Nanobody design against a SPRY domain-containing protein from Guillardia theta

Target sequence: MGNNAGKTVKSAVGKAQTVVEGGIHGLSACMSKDTGDISDIKKETPVTIGFHGPDIHFDDLRVSGSGVALASESISQDKAYFEVKIAKAEGRWGVGVCKQSVHSSDELNVEGEGWCLSSVQLEYGEGDVIGVTYDQSIFPTALRFYHNGEVLEELTITSIRGEVFPAVHVTDGAVVDCEFDGENGFAYPPPAGFTGVVSMRSVM

Starting nanobody (VHH) sequence: QVQLVESGGGLVQAEGSLRLSCLVSGDIGSLYILGWYRQAPGKQREFVARIFSKGKTRYADSVRGRFTISKDNSKKTLYLQMGSLQPEDTAVYYCRLDTPTVYWGQGTQVTVSS

Predicted complex (target, then binder):
């Protein structure tokens, strides 16, 4: 129940802040061979906060307020890893993946659309790091959670379908620091074969 | 249905002590967090302390060493023992239960006079 969306969360209907940068599947003809000189591969676009609820606040990758926040990129690679550090251990939080529509909900636990580890499922403190692997190179696709580098195998989720974004929810004073692409360094080494979330907007 | 009922608030002199209780009724399952929050006049509600279902505790820095959270599972009661109280501790104190659903108590007033 807790890791699957077994409880319907009432979604807050509102206009999401639109991530207008290039769409999820929208890297276009500018990635053609005609633009393949090495200058086009200099920098990857950072993975930042994208769609989020109206009461979410963020500074860079630090998320606070109330609601759901998505990474700016969906997971397109076979094996993705990201981390979320619990900066303030007050309130409630969740860490996982969700469909784009979940950004308007109160929490990630939307049946069939969001999948997460939530704060009620473990004993945690400030500074603890939640690691997440999303493996779509296997069937069924597997979402696994790590607490300070140690896998929580019993909480693995395999019911995920469709396009998903790394995502968090916070409320009641919880604050989290996200690290999606690993550019600021992961606290723990990604499991073998996994890398940080990549930007579809990268020219390569 | 889950309900939370606080008691034990009141007026106390600075440096005094109070013990708050929160009676928890209903089926709350095995995965939960119980805690205390407080709201002073004109301030946002803030975290005070929590206790996880397996017993680990956490405290806000402003109360660490002065307040003790505990629970008695047989009595289905959450406690907050407040010592060395200061005027800055004056607030309405709320019991909170986190399950997949969030529950709040009605609050109990604590007033610390100087």
């Amino acid at each position: 129940m807790g890791n699957n969306a077994g409880k319907t969360v009432k979604s807050a209907v509102g206009k999401a802040q639109t991530v207008v940068e290039g769409g999820i599947h929208g890297l276009s003809a500018c990635m053609s061979k005609d633009t393949g000189d090495i200058s086009d591969i200099k920098k990857e676009t950072p993975v930042t906060i994208g769609f989020h609820g109206p009461d979410i606040h963020f500074d860079d990758l630090r998320v606070s307020g109330s609601g759901v926040a998505l990474a700016s990129e969906s997971i397109s690679q076979d094996k993705a890893y990201f981390e979320v550090k619990i900066a303030k251990a007050e309130g409630r939080w969740g860490v996982g993946v969700c469909k784009q529509s979940v950004h308007s909900s109160d929490e990630l636990n939307v049946e069939g659309e969001g999948w997460c580890l939530s704060s009620v499922q473990l004993e945690y403190g400030e500074g603890d790091v939640i690691g997440v692997t999303y493996d779509q190179s296997i069937f069924p696709t597997a979402l696994r959670f790590y607490h300070n580098g140690e896998v929580l195998e019993e909480l693995t989720i395999t019911s995920i379908r469709g396009e998903v974004f790394p995502a968090v929810h916070v409320t009641d004073g919880a604050v989290v620091d996200c690290e999606f692409d690993g550019e600021n360094g992961f606290a723990y080494p990604p499991p073998a074969g996994f890398t940080g979330v990549v930007s579809m907007r990268s020219v390569m | 249905q889950v309900q939370l009922v606080e008691s034990g608030g009141g007026l106390v002199q600075a440096e005094g002590s109070l013990r708050l209780s929160c009676l928890v009724s209903g089926d709350i399952g095995s995965l939960y967090i119980l805690g205390w929050y407080r709201q002073a006049p004109g301030k946002q509600r803030e975290f005070v302390a929590r206790i996880f279902s397996k017993g680990k505790t956490r405290y806000a820095d402003s109360v660490r060493g002065r307040f003790t959270i505990s629970k008695d599972n047989s009595k289905k009661t959450l406690y907050l023992q407040m010592g060395s109280l200061q005027p800055e501790d004056t607030a309405v104190y709320y019991c909170r239960l986190d399950t997949p659903t969030v529950y709040w108590g009605q609050g109990t007033q604590v007033t610390v006079s100087s």

The site on the target comprised the A89–G91 loop, strand residue R92, the helical stretch S119–Q121, the L122–E126 loop and D172. It was largely acidic, with R92 supplying a positive charge and V120 a hydrophobic patch. The starting binder placed CDR1 against V120, CDR2 along the two loops, and CDR3 beside R92 and D172. Residues are numbered sequentially along each chain, not by an antibody scheme. All structures and outcomes here were computed, and no binding was measured.

Trial 1. The T101D variant's predicted affinity rose far above that of the starting design. In CDR3, both threonine and aspartate only grazed target R92, while elsewhere binder R58 gained a salt bridge to target E126. A negative charge near R92 may have helped, but the direct contacts did not explain so large a gain. This variant became the working design.

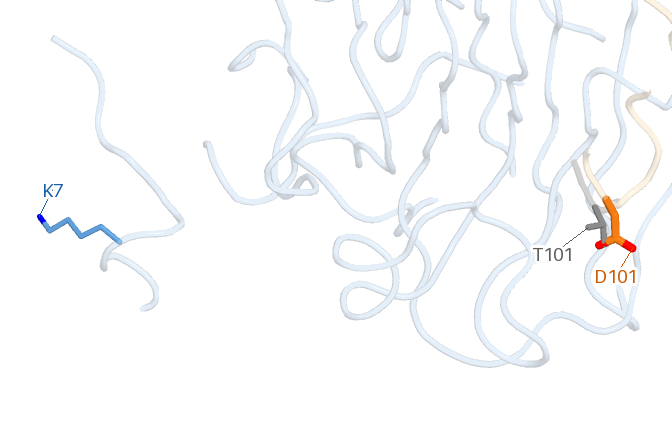
T101D with target K7, showing the old side chain in gray, the new one in orange and the target in blue. Dashes in these pictures mark polar contacts in a single prediction; a bond that most other predictions lack is treated as absent in the text.

Trial 2. The computed outcome of R50Y with G55N, both in CDR2, was a large loss of engagement. Binder R50 had hydrogen-bonded to target Y124 and the backbone of A89 and G91, and had rested against E90. The backbone of binder G55 had bonded to target E123. The variant could not be placed reliably on the target. Tyrosine may have failed to replace arginine's several donor groups, or asparagine may have strained the loop. Neither change was kept.

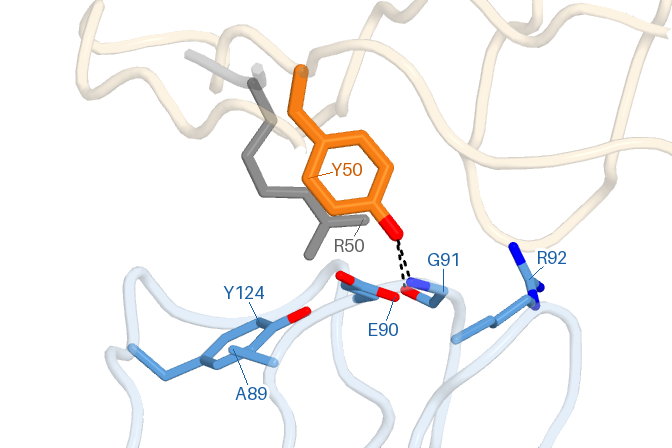
R50Y with target A89, E90, G91, R92 and Y124.

Trial 3. With L31R and Y32F in CDR1, the modelled interaction suffered badly. Both original residues had only brushed target V120. So did their replacements, with R31 also just reaching target Q121. These marginal contacts did not account for the loss, and the pair was dropped.

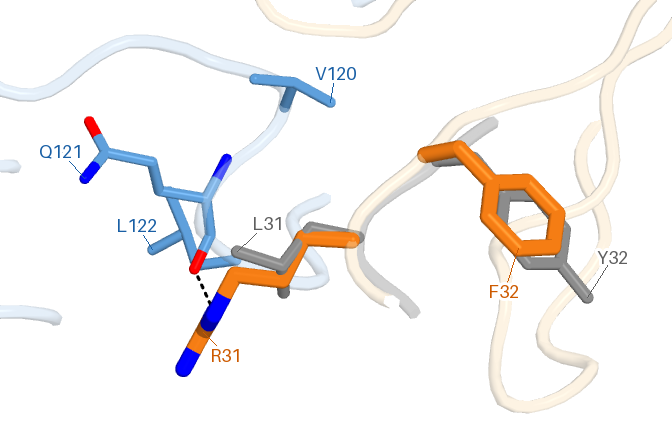
L31R and Y32F with target V120, Q121 and L122.

Trial 4. When R58Y was applied in CDR2, contact with the target was predicted to strengthen. Arginine had formed a salt bridge with target E126. Tyrosine hydrogen-bonded to that glutamate and packed against both it and A89. The ring may have fitted this surface well enough to outweigh the lost charge pair. Y58 entered the working design.

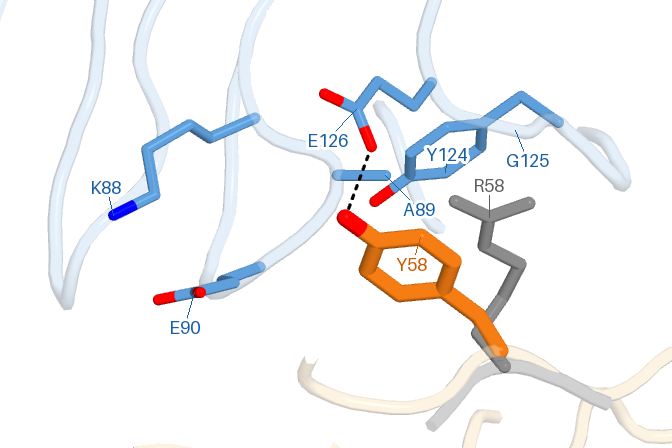
R58Y with target K88, A89, E90, Y124, G125 and E126.

Trial 5. For R96H in CDR3, the bottom line was much poorer predicted binding. Arginine had packed against target D172 and formed a salt bridge with it, despite lying near the like charge of target R92. Histidine, shorter and mostly neutral, made no lasting contact. Binder R50 and T99 also lost hydrogen bonds, and binder D61 came close to the similarly charged target E126, although binder D98 gained packing on V120. The bridge to D172 seemed to help hold the whole pose, and R96 stayed.

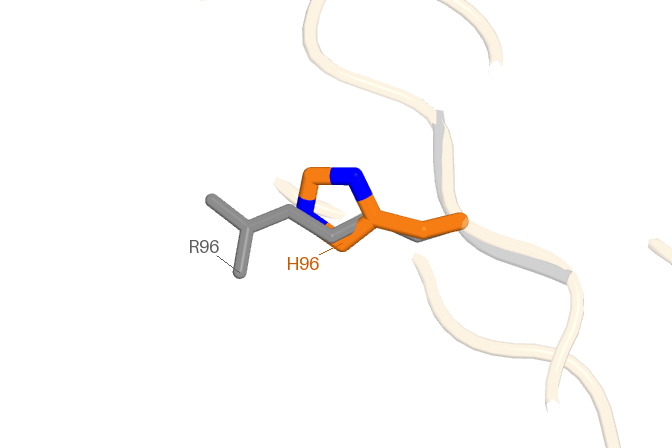
R96H, with the old binder laid onto the new pose and no target residue near enough to be drawn.

Trial 6. The Y58D variant's predicted affinity sank below that of the working design. Aspartate kept none of tyrosine's steady contacts with target A89 and E126. Binder Y37 and R50 lost their bonds to the target G91 backbone, and R50 came off E90, while binder G55 and K56 gained bonds to the E123–Y124 stretch. A short acid probably supplied too little surface and was repelled by the nearby glutamates. Y58 was retained.

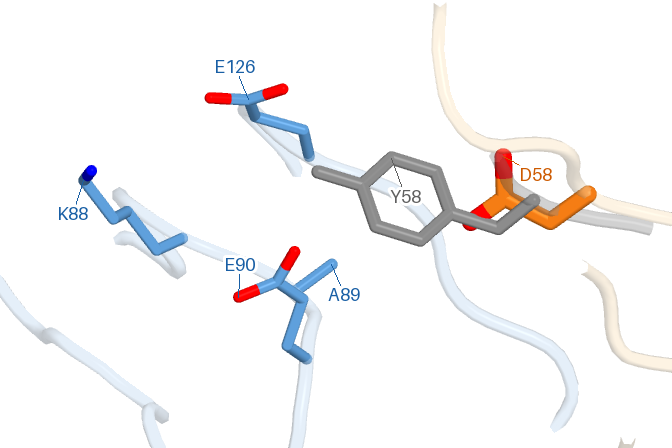
Y58D with target K88, A89, E90 and E126.

Trial 7. The modelled result of Y58E was a loss of engagement. Glutamate merely skimmed target A89 and Y124–E126, without tyrosine's packing or hydrogen bond. Binder K56 gained a bond to the target Y124 backbone, but Y37, R50 and K54 each gave up contact. Extra length evidently did not make an acid suit this acidic patch, and the change was set aside.

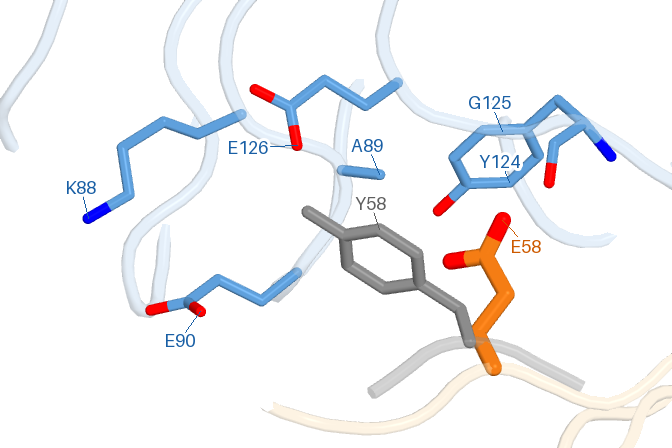
Y58E with target K88, A89, E90, Y124, G125 and E126.

Trial 8. Under Y58W and D98S, the predicted interaction suffered severely. The changes replaced the tyrosine on target A89 and E126 and removed the CDR3 salt bridge to target R92. No dependable pose emerged, so the new contacts could not be read. The larger ring, the missing charge or both could have been responsible, and neither change was carried forward.

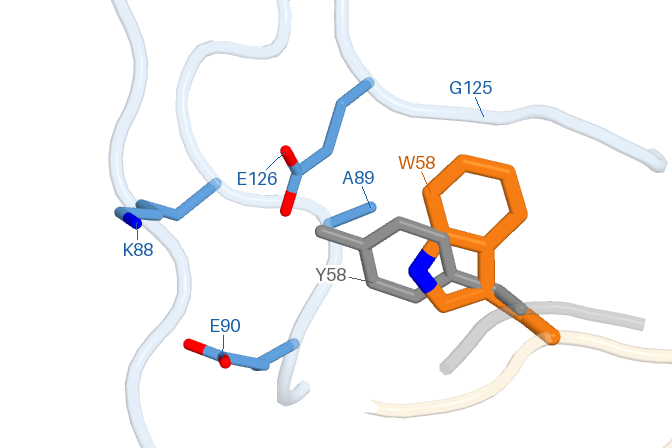
Y58W with target K88, A89, E90, G125 and E126.

Trial 9. When K54R was applied in CDR2, binding was expected to persist about unchanged. Lysine had packed on target E123 and bonded to it through the binder backbone. Arginine kept the packing and traded that bond for a salt bridge. With the positive charge conserved, the exchange was apparently even. The working design kept K54.

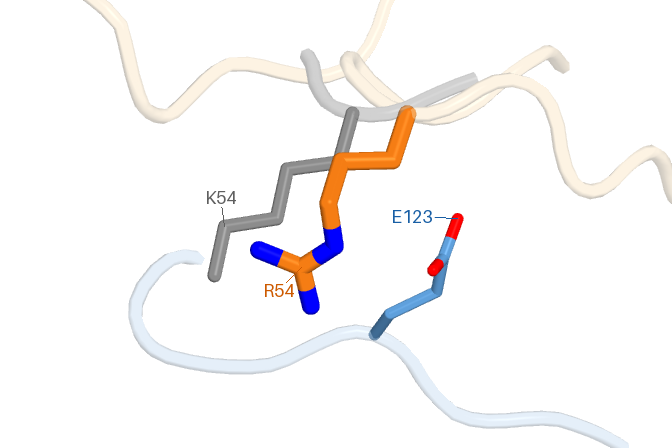
K54R with target E123.

Trial 10. F52I with Y58S came down to far poorer predicted binding. Binder F52 had lain against target E123 and Y124, and Y58 against A89 and E126. With both CDR2 rings gone, the binder's position became uncertain. The smaller side chains plausibly left too little packing surface, though their effects could not be separated. Both were discarded.

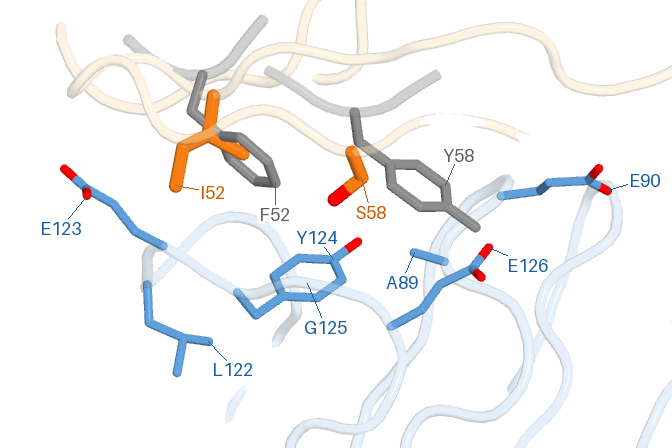
F52I and Y58S with target A89, E90, L122, E123, Y124, G125 and E126.

Trial 11. The D98R variant's computed affinity fell far below that of the working design. Aspartate had packed against target R92 and paired with its charge, whereas the variant had no trustworthy pose. The likely cause was replacing that attraction with a bulky residue of the same charge as R92. D98 stayed.

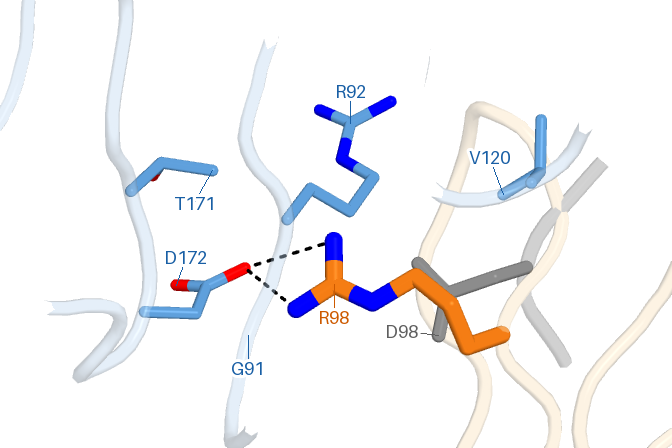
D98R with target G91, R92, V120, T171 and D172.

Trial 12. The predicted outcome of F52H with P100E was improved engagement. Phenylalanine had packed on target E123 and Y124. Histidine packed on L122 and E123 and added hydrogen bonds to the backbone of V120 and L122. In CDR3, E100 kept proline's backbone bond to target R92. Binder R50 shifted from target E90 and G91 toward packing and backbone bonding at Y124. Binder K56 gained a backbone bond to E123, and Y37 lost its bond to G91. A polar ring able to satisfy the target backbone may have helped, as may another acid near R92, but neither was tested alone. Both changes joined the working design.

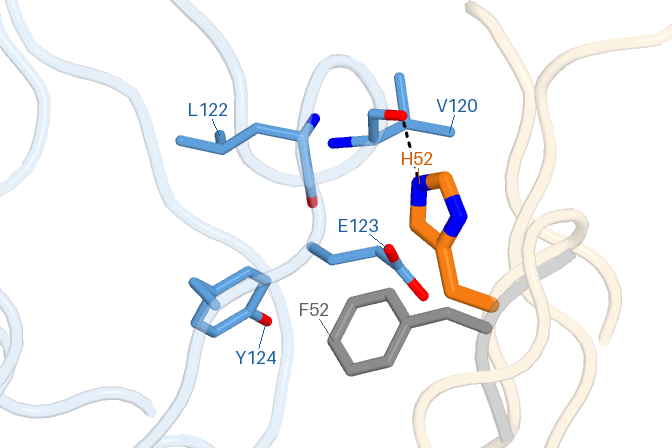
F52H with target V120, L122, E123 and Y124.

Trial 13. With L31Y, the modelled interaction suffered greatly. Leucine by then packed against target Q121, and tyrosine did the same, so the contacts left the loss unexplained. Together with trial 3, this suggested little tolerance for larger polar side chains at this CDR1 position. L31 was kept.

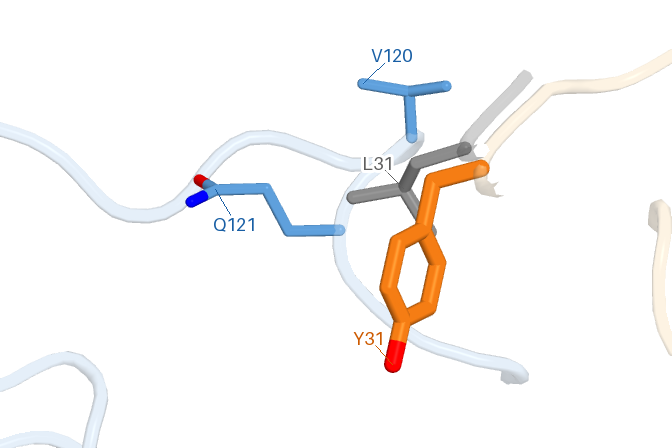
L31Y with target V120 and Q121.

Trial 14. When I33T and Y58F were applied, contact with the target was predicted to weaken. Isoleucine in CDR1 had packed on target V120, which the smaller, polar threonine hardly reached. Phenylalanine packed on target A89, E90 and E126 but lacked the hydroxyl that had bonded to E126. Binder R50 and H52 also lost their bonds to the backbone of Y124 and L122, respectively. Either change could have loosened the fit, and neither was adopted.

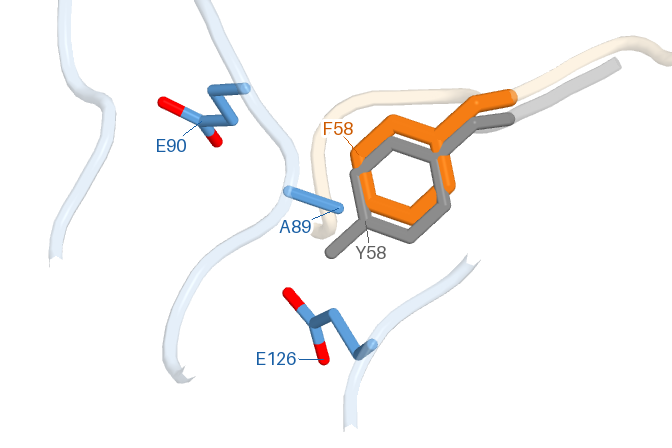
Y58F with target A89, E90 and E126.

Trial 15. The upshot of Y58R, a return to the starting residue, was much poorer predicted binding. Arginine packed on target A89 and E126 and formed a salt bridge in place of tyrosine's hydrogen bond. Binder R50 switched its bond from the Y124 backbone to that residue's side chain, and binder D98 gained packing on R92. These contacts did not explain the size of the loss, but the direction agreed with trial 4: a rigid ring seemed to suit this position better than a complementary charge. Y58 remained.

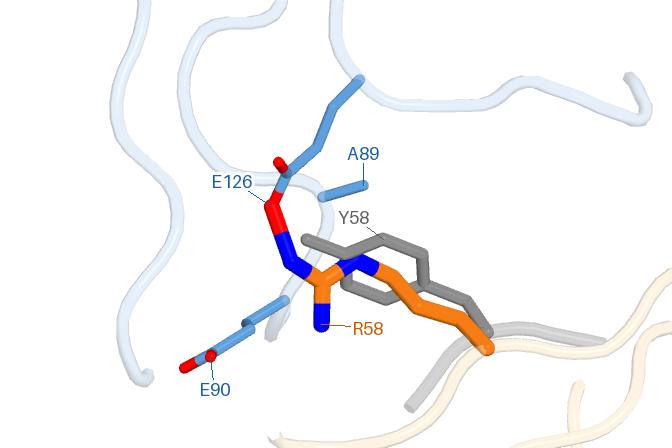
Y58R with target A89, E90 and E126.

Trial 16. The predicted affinity of the variant with R50Y and D98E dropped far below that of the working design. Binder R50 had bonded to the backbone of target A89 and Y124 and packed on Y124, while D98 had bridged to R92. The variant yielded no reliable pose. Its resemblance to trial 2 cast suspicion on R50Y, but the longer acid could also have disturbed the pairing with R92. Both changes were left out.

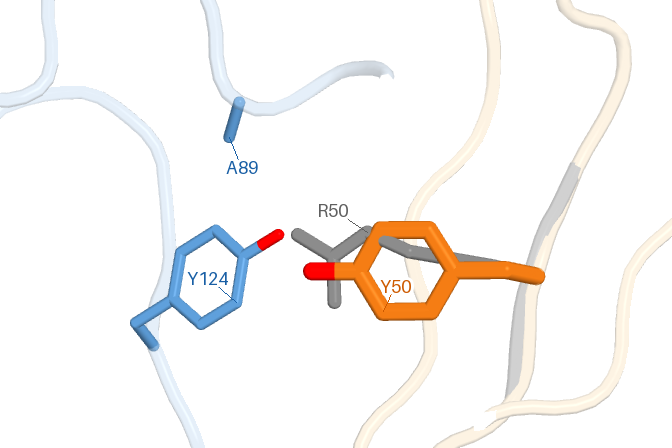
R50Y with target A89 and Y124, the variant laid onto the earlier design's pose.

The best design overall came from trial 12 and carried F52H, R58Y, P100E and T101D. Its interface was modelled with confidence, and its predicted binding was far better than that of the start.

Final sequence: QVQLVESGGGLVQAEGSLRLSCLVSGDIGSLYILGWYRQAPGKQREFVARIHSKGKTYYADSVRGRFTISKDNSKKTLYLQMGSLQPEDTAVYYCRLDTEDVYWGQGTQVTVSS

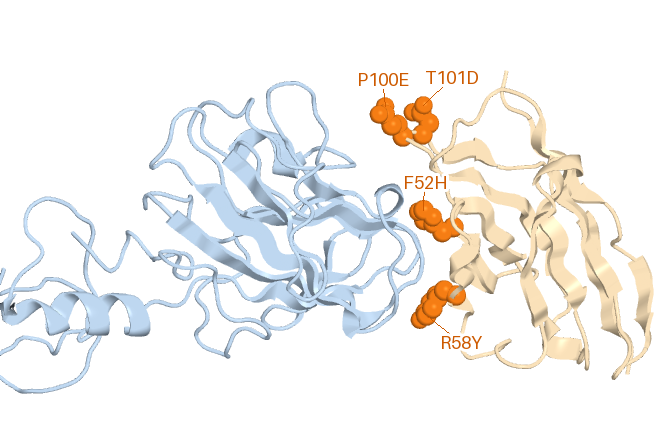
The final complex, with the target in pale blue, the binder in pale orange and the side chains that differ from the start as orange spheres.

For this target, the predictions favored a CDR3 with matched charges: arginine at binder position 96 for target D172, and aspartate at 98 for target R92. The backbone at 99 and 100 also bonded to R92, and binder V102 packed against it. Aspartate was favored at 101 despite little direct contact.

In CDR2, they favored tyrosine at 58, to pack on target A89 and hydrogen-bond to E126. The best design also had R50 and H52 bonding to the target backbone, although those positions were only changed alongside others. Lysine and arginine served about equally at 54, beside target E123. Binder L31, I33 and F47 supplied hydrophobic packing on target Q121, V120 and E90, respectively.

The predictions argued against acids or arginine at 58, histidine at 96, a positive charge at 98 and tyrosine at 31. Less directly, they argued against tyrosine at 50. A new salt bridge did not by itself bring a predicted gain.